# Side-chain replacements in a minibinder for a cyanobacterial response regulator domain

The target is a response regulatory domain-containing protein from Cyanobacteriota, possibly represented here by a single domain.

Target sequence: MIYSTLSTDWECTLNPGQNKFDPRPLVLAVDDDLDNLELMSQILDLFGCSCLGTVDGKTTLAIIRDRLPDLILLDIRLPDIDGIELISQIKQDPKLVNIPIIAVTSLARPEDRKRILLAGFTDYICKPFNLDNLEITIRRHLH

The site combines two helices with the stretch from K127 to N130. Its hydrophobic residues, including L39, I43, L46, F47, F129 and L131, are bordered by acidic ones such as E38, D45, D132 and E135. The 64-residue binder meets it with its second and third helices.

Starting binder: GLEEIFEALARRAPSPRARRIFRRLMRYLERQARRTGRDFEEYLEEWAESFVRKLERRRRRRAQ

Predicted complex (target, then binder):
Amino acid sequence: MIYSTLSTDWECTLNPGQNKFDPRPLVLAVDDDLDNLELMSQILDLFGCSCLGTVDGKTTLAIIRDRLPDLILLDIRLPDIDGIELISQIKQDPKLVNIPIIAVTSLARPEDRKRILLAGFTDYICKPFNLDNLEITIRRHLH
Amino acid sequence: GLEEIFEALARRAPSPRARRIFRRLMRYLERQARRTGRDFEEYLEEWAESFVRKLERRRRRRAQ
């Protein structure tokens, strides 16, 4: 497996191993920018969550099916697939349909937010995110 | 200036790794402030205070 240039700390956080005894919620962060994934991984550790990171839609679907994360943070803009299309595929799978999916977006207009929620996202987070709002939003959807 | 704000906020970070992450965060916030017209120093202060508070909370839980 080819790992990113940020891989030492990121690899430990993003691939904690298949450890059944990790009691922390597992959050999948999807973003094509490796610096954003590293930042999000450190933020999620502060919130007491395990983090996996993926950079494209194909890898994301495979990892969701394999790992069944407790929550997904999905950047709408991915290089190979529209985030709207990806959420449609996730929601069609009965094993995945109940996983909360939070859109990460720079879109600020009320119309854009309505479109995001109508597409099936559970919630949204606007960039640049406020850490308190990010934690509250994530914890609202974790069980 | 900006450097003074960064150094004041970085002093509250508990480790060299946290300082590296904080510097990367600062560059990210600067890019986003330019794109959105938001005041960068306000963004940086908000993030830094929350980040340090959460780091301290995490350290207390681990010390138990």

All structures and binding changes here are computational predictions, not experimental observations. Each variant is compared with its parent, the best design up to that point. Residues belong to the binder unless assigned to the target.

## L29→N + S50→Q

L29, in helix 2, has no steady target contact. S50, in helix 3, rests on target L131 and hydrogen-bonds to target D132. The pair is expected to leave affinity about unchanged, so the parent stays. N29 hydrogen-bonds to the target's F129 backbone, but W47 loses its own bond there and Q50 only grazes the surface. Gains and losses may cancel.

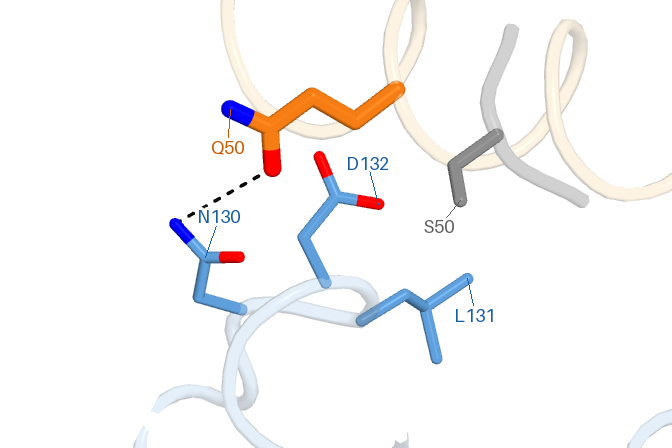
S50→Q beside target N130, L131 and D132, with the old side chain gray, the new one orange and target residues blue. Each close-up shows one of several predicted models, with close polar atoms joined by dashes; the text goes by what most predictions agree on, which may be fewer bonds.

## Y28→F + E49→A

Y28, in helix 2, lies against target N36 and L39, while E49 in helix 3 has no lasting contact. This variant is expected to enhance affinity and becomes the parent. F28 keeps both neighbors and adds target F129, and A49 stays clear. A ring without a hydroxyl may suit this hydrophobic patch, though neither replacement is tested alone.

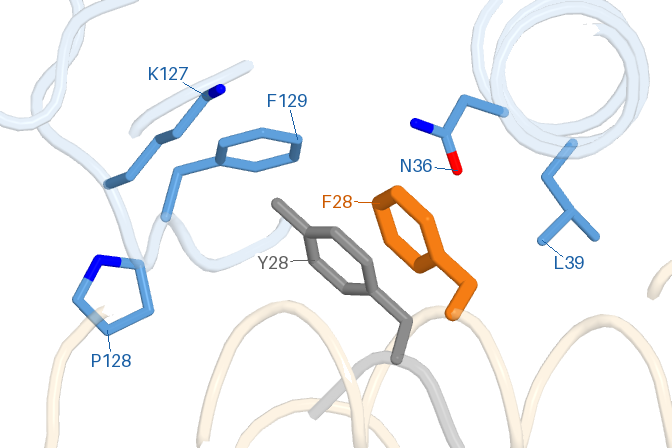
Y28→F with target N36, L39, K127, P128 and F129.

## L29→N

L29, still without a steady target partner, is now replaced alone. The change is expected to reduce affinity and is dropped. The model cannot place the binder reliably, so contacts offer no explanation.

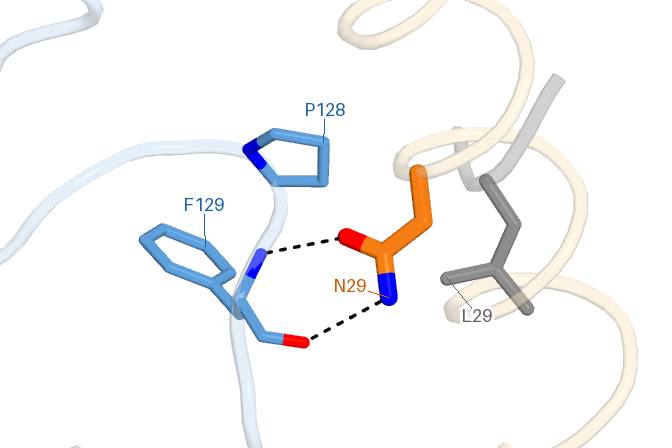
L29→N near target P128 and F129.

## T36→Q

T36, at the end of helix 2, sits against target K127 and P128. Glutamine here is expected to reduce affinity sharply, and the parent stays. No dependable pose emerges; perhaps the longer side chain lacks room in this parent's arrangement.

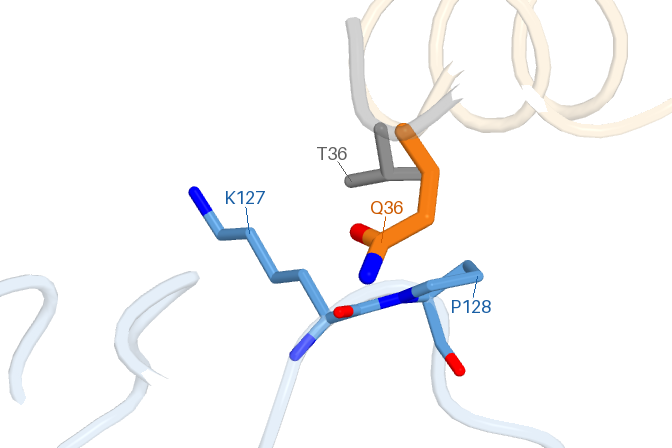
T36→Q, overlaid on the parent's pose, with target K127 and P128.

## K54→M

K54, in helix 3, touches target L46, F47 and L131 and forms salt bridges with target D132 and E135. Methionine is expected to reduce affinity and is not kept. The pose is uncertain, but an uncharged side chain cannot make either bridge, which is a plausible cost in this parent.

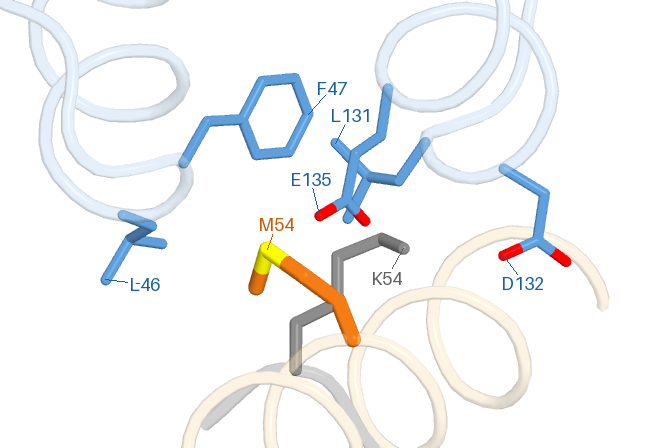
K54→M among target L46, F47, L131, D132 and E135.

## Q32→E + K54→Y

Q32, in helix 2, contacts target F129, and K54 holds the two salt bridges just described. Together the replacements are expected to reduce affinity, so both are discarded. The binder's placement is unresolved. Removing a positive charge and adding a negative one may be unfavorable beside an acidic surface.

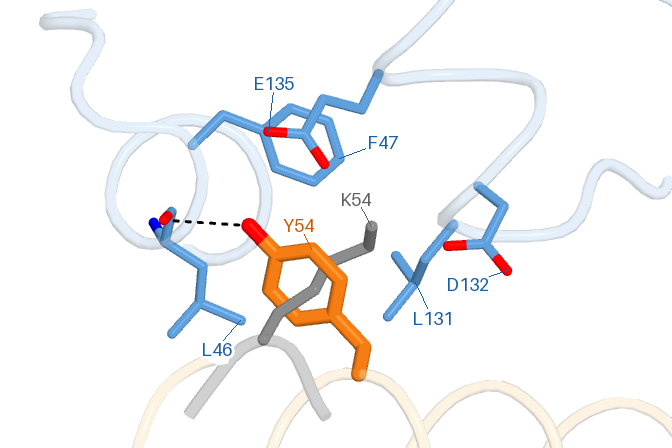
K54→Y with target L46, F47, L131, D132 and E135.

## R38→M + L55→S + R58→K

The loop residue R38 lies on target P128. In helix 3, L55 brushes target L46, while R58 contacts that leucine and pairs with target D45. The combination is expected to reduce affinity greatly and is set aside. With three changes and no trustworthy pose, the cause remains open.

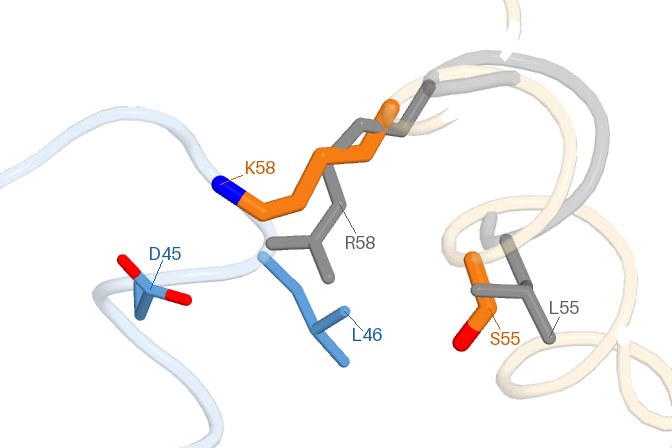
R58→K and L55→S near target D45 and L46.

## L25→Y + R31→E

Both positions are in helix 2, where L25 lightly touches target L39 and R31 forms a salt bridge with target D33. This pair is expected to reduce affinity, leaving the parent in place. No clear binding geometry results. Tyrosine may be too bulky, or glutamate may repel the aspartate that arginine attracted.

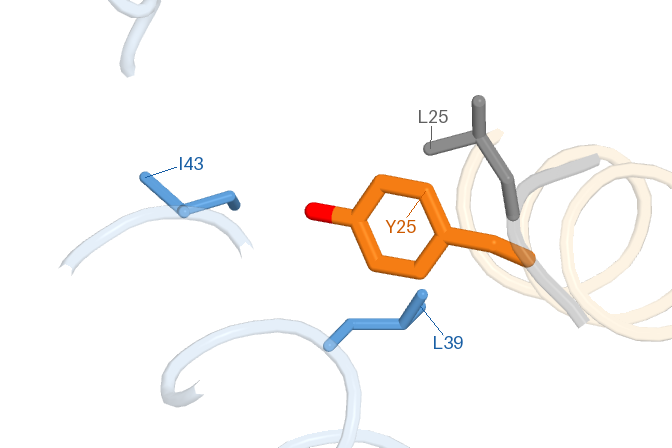
L25→Y, overlaid on the parent's pose, with target L39 and I43.

## I21→T + F28→W

I21, in helix 2, just reaches target Q42, and F28 lies against target N36, L39 and F129. Little change in affinity is expected, and the parent is retained. T21 settles against the glutamine, while W28 keeps both hydrophobic partners and hydrogen-bonds to the asparagine. Position 28 seems to have room for a larger ring.

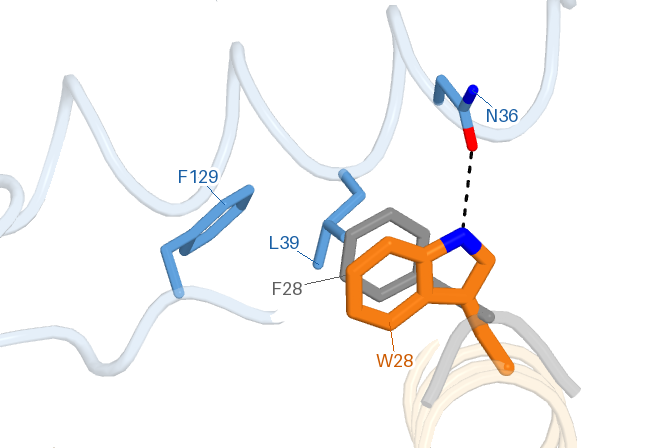
F28→W with target N36, L39 and F129.

## L29→N + F51→T + K54→Y

L29 has no regular contact, F51 in helix 3 covers target L46 and L131, and K54 bridges target D132 and E135. The three replacements are expected to enhance affinity, and all enter the new parent.

The pose shifts. N29 meets target P128 and F129, hydrogen-bonding to the latter's backbone. Y54 bonds to the target's L46 backbone and lies against target F47, L131 and E135, while T51 only skims target L131. Elsewhere, R17 gains a salt bridge to target D45, and W47 leaves target I43 and L131. N29 and Y54 each appeared in variants with weaker predicted binding, so the smaller residue at 51 may permit a pose that suits them.

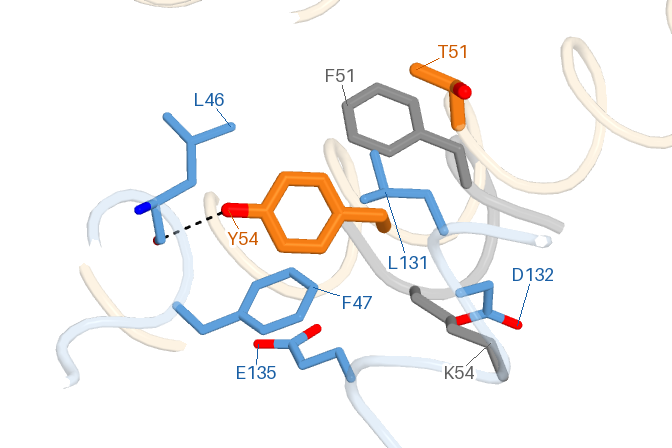
K54→Y and F51→T, with the old binder overlaid on the new pose, beside target L46, F47, L131, D132 and E135.

## N29→L

N29, which touches target P128 and bonds to the target's F129 backbone, reverts to leucine. This is expected to reduce affinity severely, so asparagine stays. The model finds no convincing pose. Leucine's side chain cannot hydrogen-bond, suggesting that the shifted arrangement depends on a bond that the earlier one did not need.

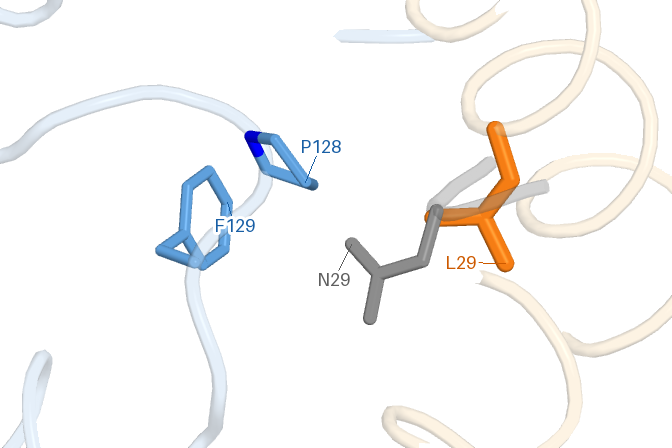
N29→L beside target P128 and F129.

## A33→K + T51→Y + R53→Y

A33 in helix 2 grazes target P128, T51 grazes target L131, and R53 in helix 3 forms a salt bridge with target D132. The set is expected to reduce affinity substantially and is not adopted. Although the pose is undetermined, renewed bulk at 51 and the lost charge at 53 are both possible causes.

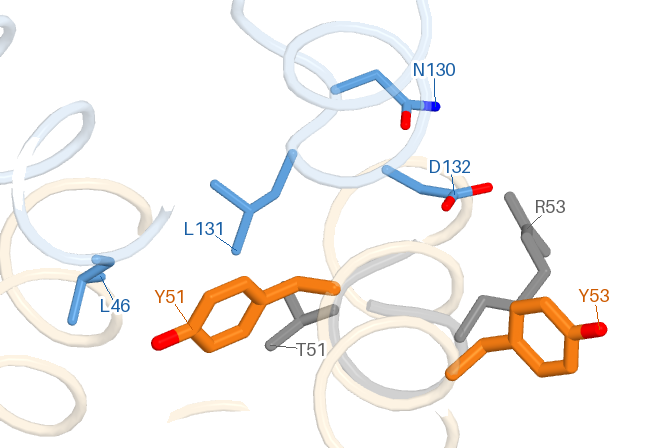
T51→Y and R53→Y, overlaid on the parent's pose, with target L46, N130, L131 and D132.

## T36→Q

In the present parent, T36 makes only faint contact with target S106. Here glutamine is expected to enhance affinity, and it is carried forward. Q36 hydrogen-bonds to the target's K127 backbone, and R57 gains a bond to the target's D132 backbone. The same replacement fared very poorly earlier. The shift that drew position 36 away from target P128 probably left space for a longer side chain.

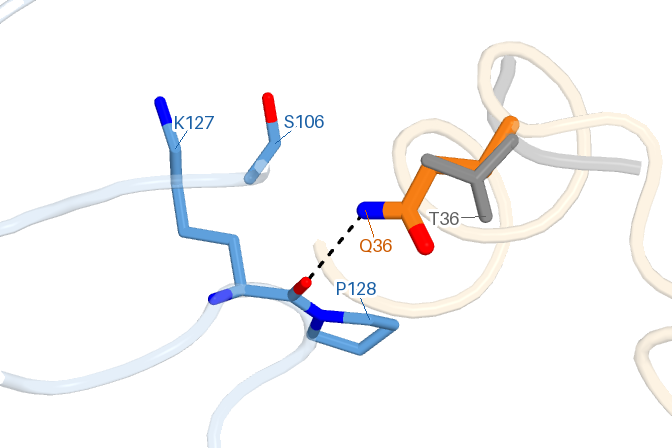
T36→Q with target S106, K127 and P128.

## F28→Y + R38→Y

F28 now contacts target N36, L39, K127 and F129, while R38 only brushes target P128. The two tyrosines are expected to reduce affinity, and neither is kept. Y28 retains the same neighbors and Y38 makes only light contact, but Y43 loses hydrogen bonds to target F129 and N130. Those losses may matter, though they cannot be traced to either replacement.

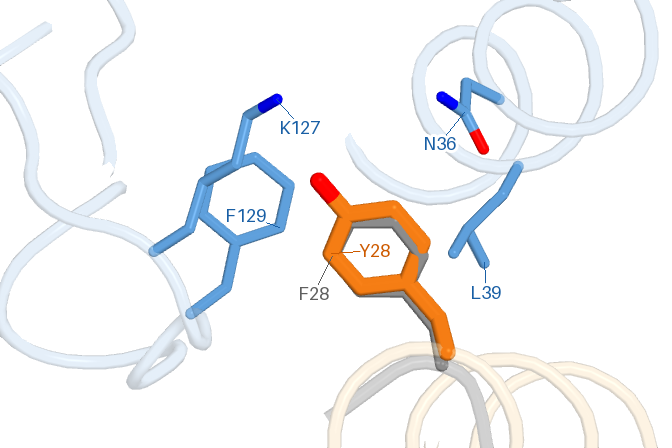
F28→Y with target N36, L39, K127 and F129.

## I21→L + A33→M

I21 rests on target Q42 and L46, and A33 is marginally in touch with target P128. Affinity is expected to remain similar, so the parent stands. M33 lies against the proline, whereas L21 makes only loose contacts and L25 loses target I43. Closer packing in one place may offset looser packing in another.

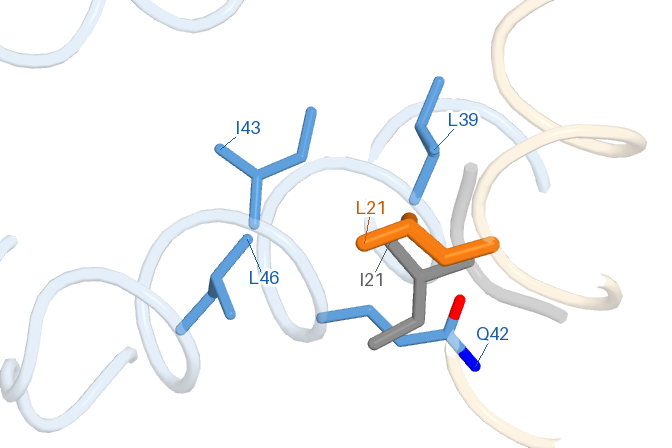
I21→L near target L39, Q42, I43 and L46.

## R24→M + R58→V + R61→A

R24, in helix 2, pairs with target E38 and hydrogen-bonds to target D35 and Q42. In helix 3, R58 skims target L46, and R61 pairs with target E135 close to the like charge of target R139. No appreciable change in affinity is expected, and the parent is kept. M24 lies against target E38 and L39, V58 remains peripheral, and A61 has no steady contact. Packing and relief from repulsion may compensate for the lost salt bridges.

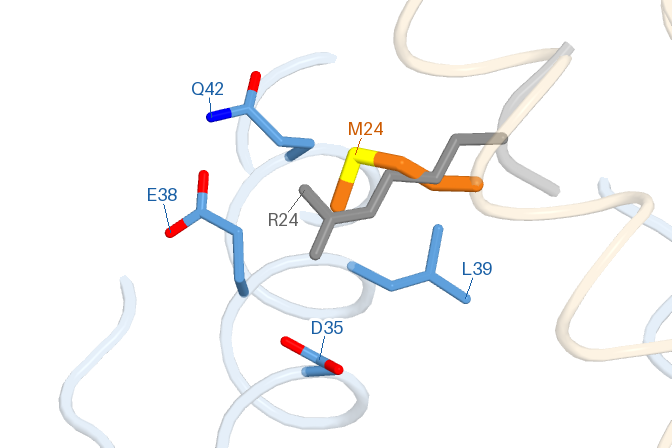
R24→M with target D35, E38, L39 and Q42.

## The resulting design and the target's preferences

The best design carries Y28→F + L29→N + T36→Q + E49→A + F51→T + K54→Y. It is expected to enhance affinity greatly over the start, and its interface is modelled with confidence.

Final binder: GLEEIFEALARRAPSPRARRIFRRLMRFNERQARRQGRDFEEYLEEWAASTVRYLERRRRRRAQ

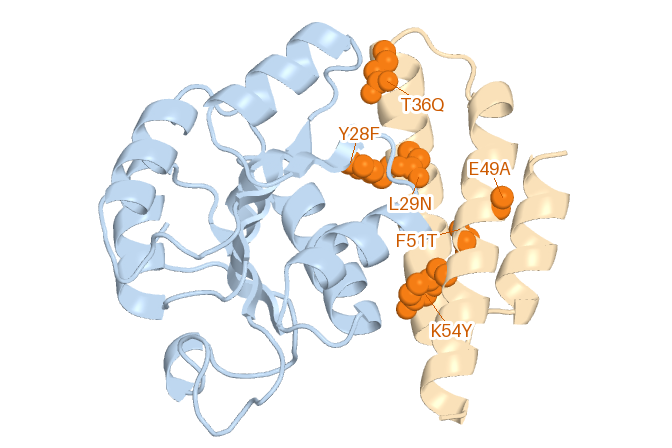
The final complex, with the target pale blue, the binder pale orange and side chains that differ from the start as orange spheres.

The predictions favor hydrophobic side chains over target L39, I43, F129 and L131, supplied by F22, L25 and an aromatic ring at 28. Along the target's K127 to F129 backbone they favor hydrogen-bonding groups: N29 and Q36, whose value is clearest, supported by Y43. In helix 3, they favor Y54 beside target F47 in combination with the small T51. R17, R53 and R57 complement the acidic rim, while the arginines at 24, 58 and 61 appear replaceable as a group.

In this pose, the predictions argue against leucine at 29. More tentatively, since these changes came with others, they disfavor tyrosine at 28 or 51 and, from the earlier pose, glutamate at 31 or 32. Above all, they favor the amides at 29 and 36 only together with the replacements at 51 and 54, since each alone reduced predicted affinity before the binder shifted.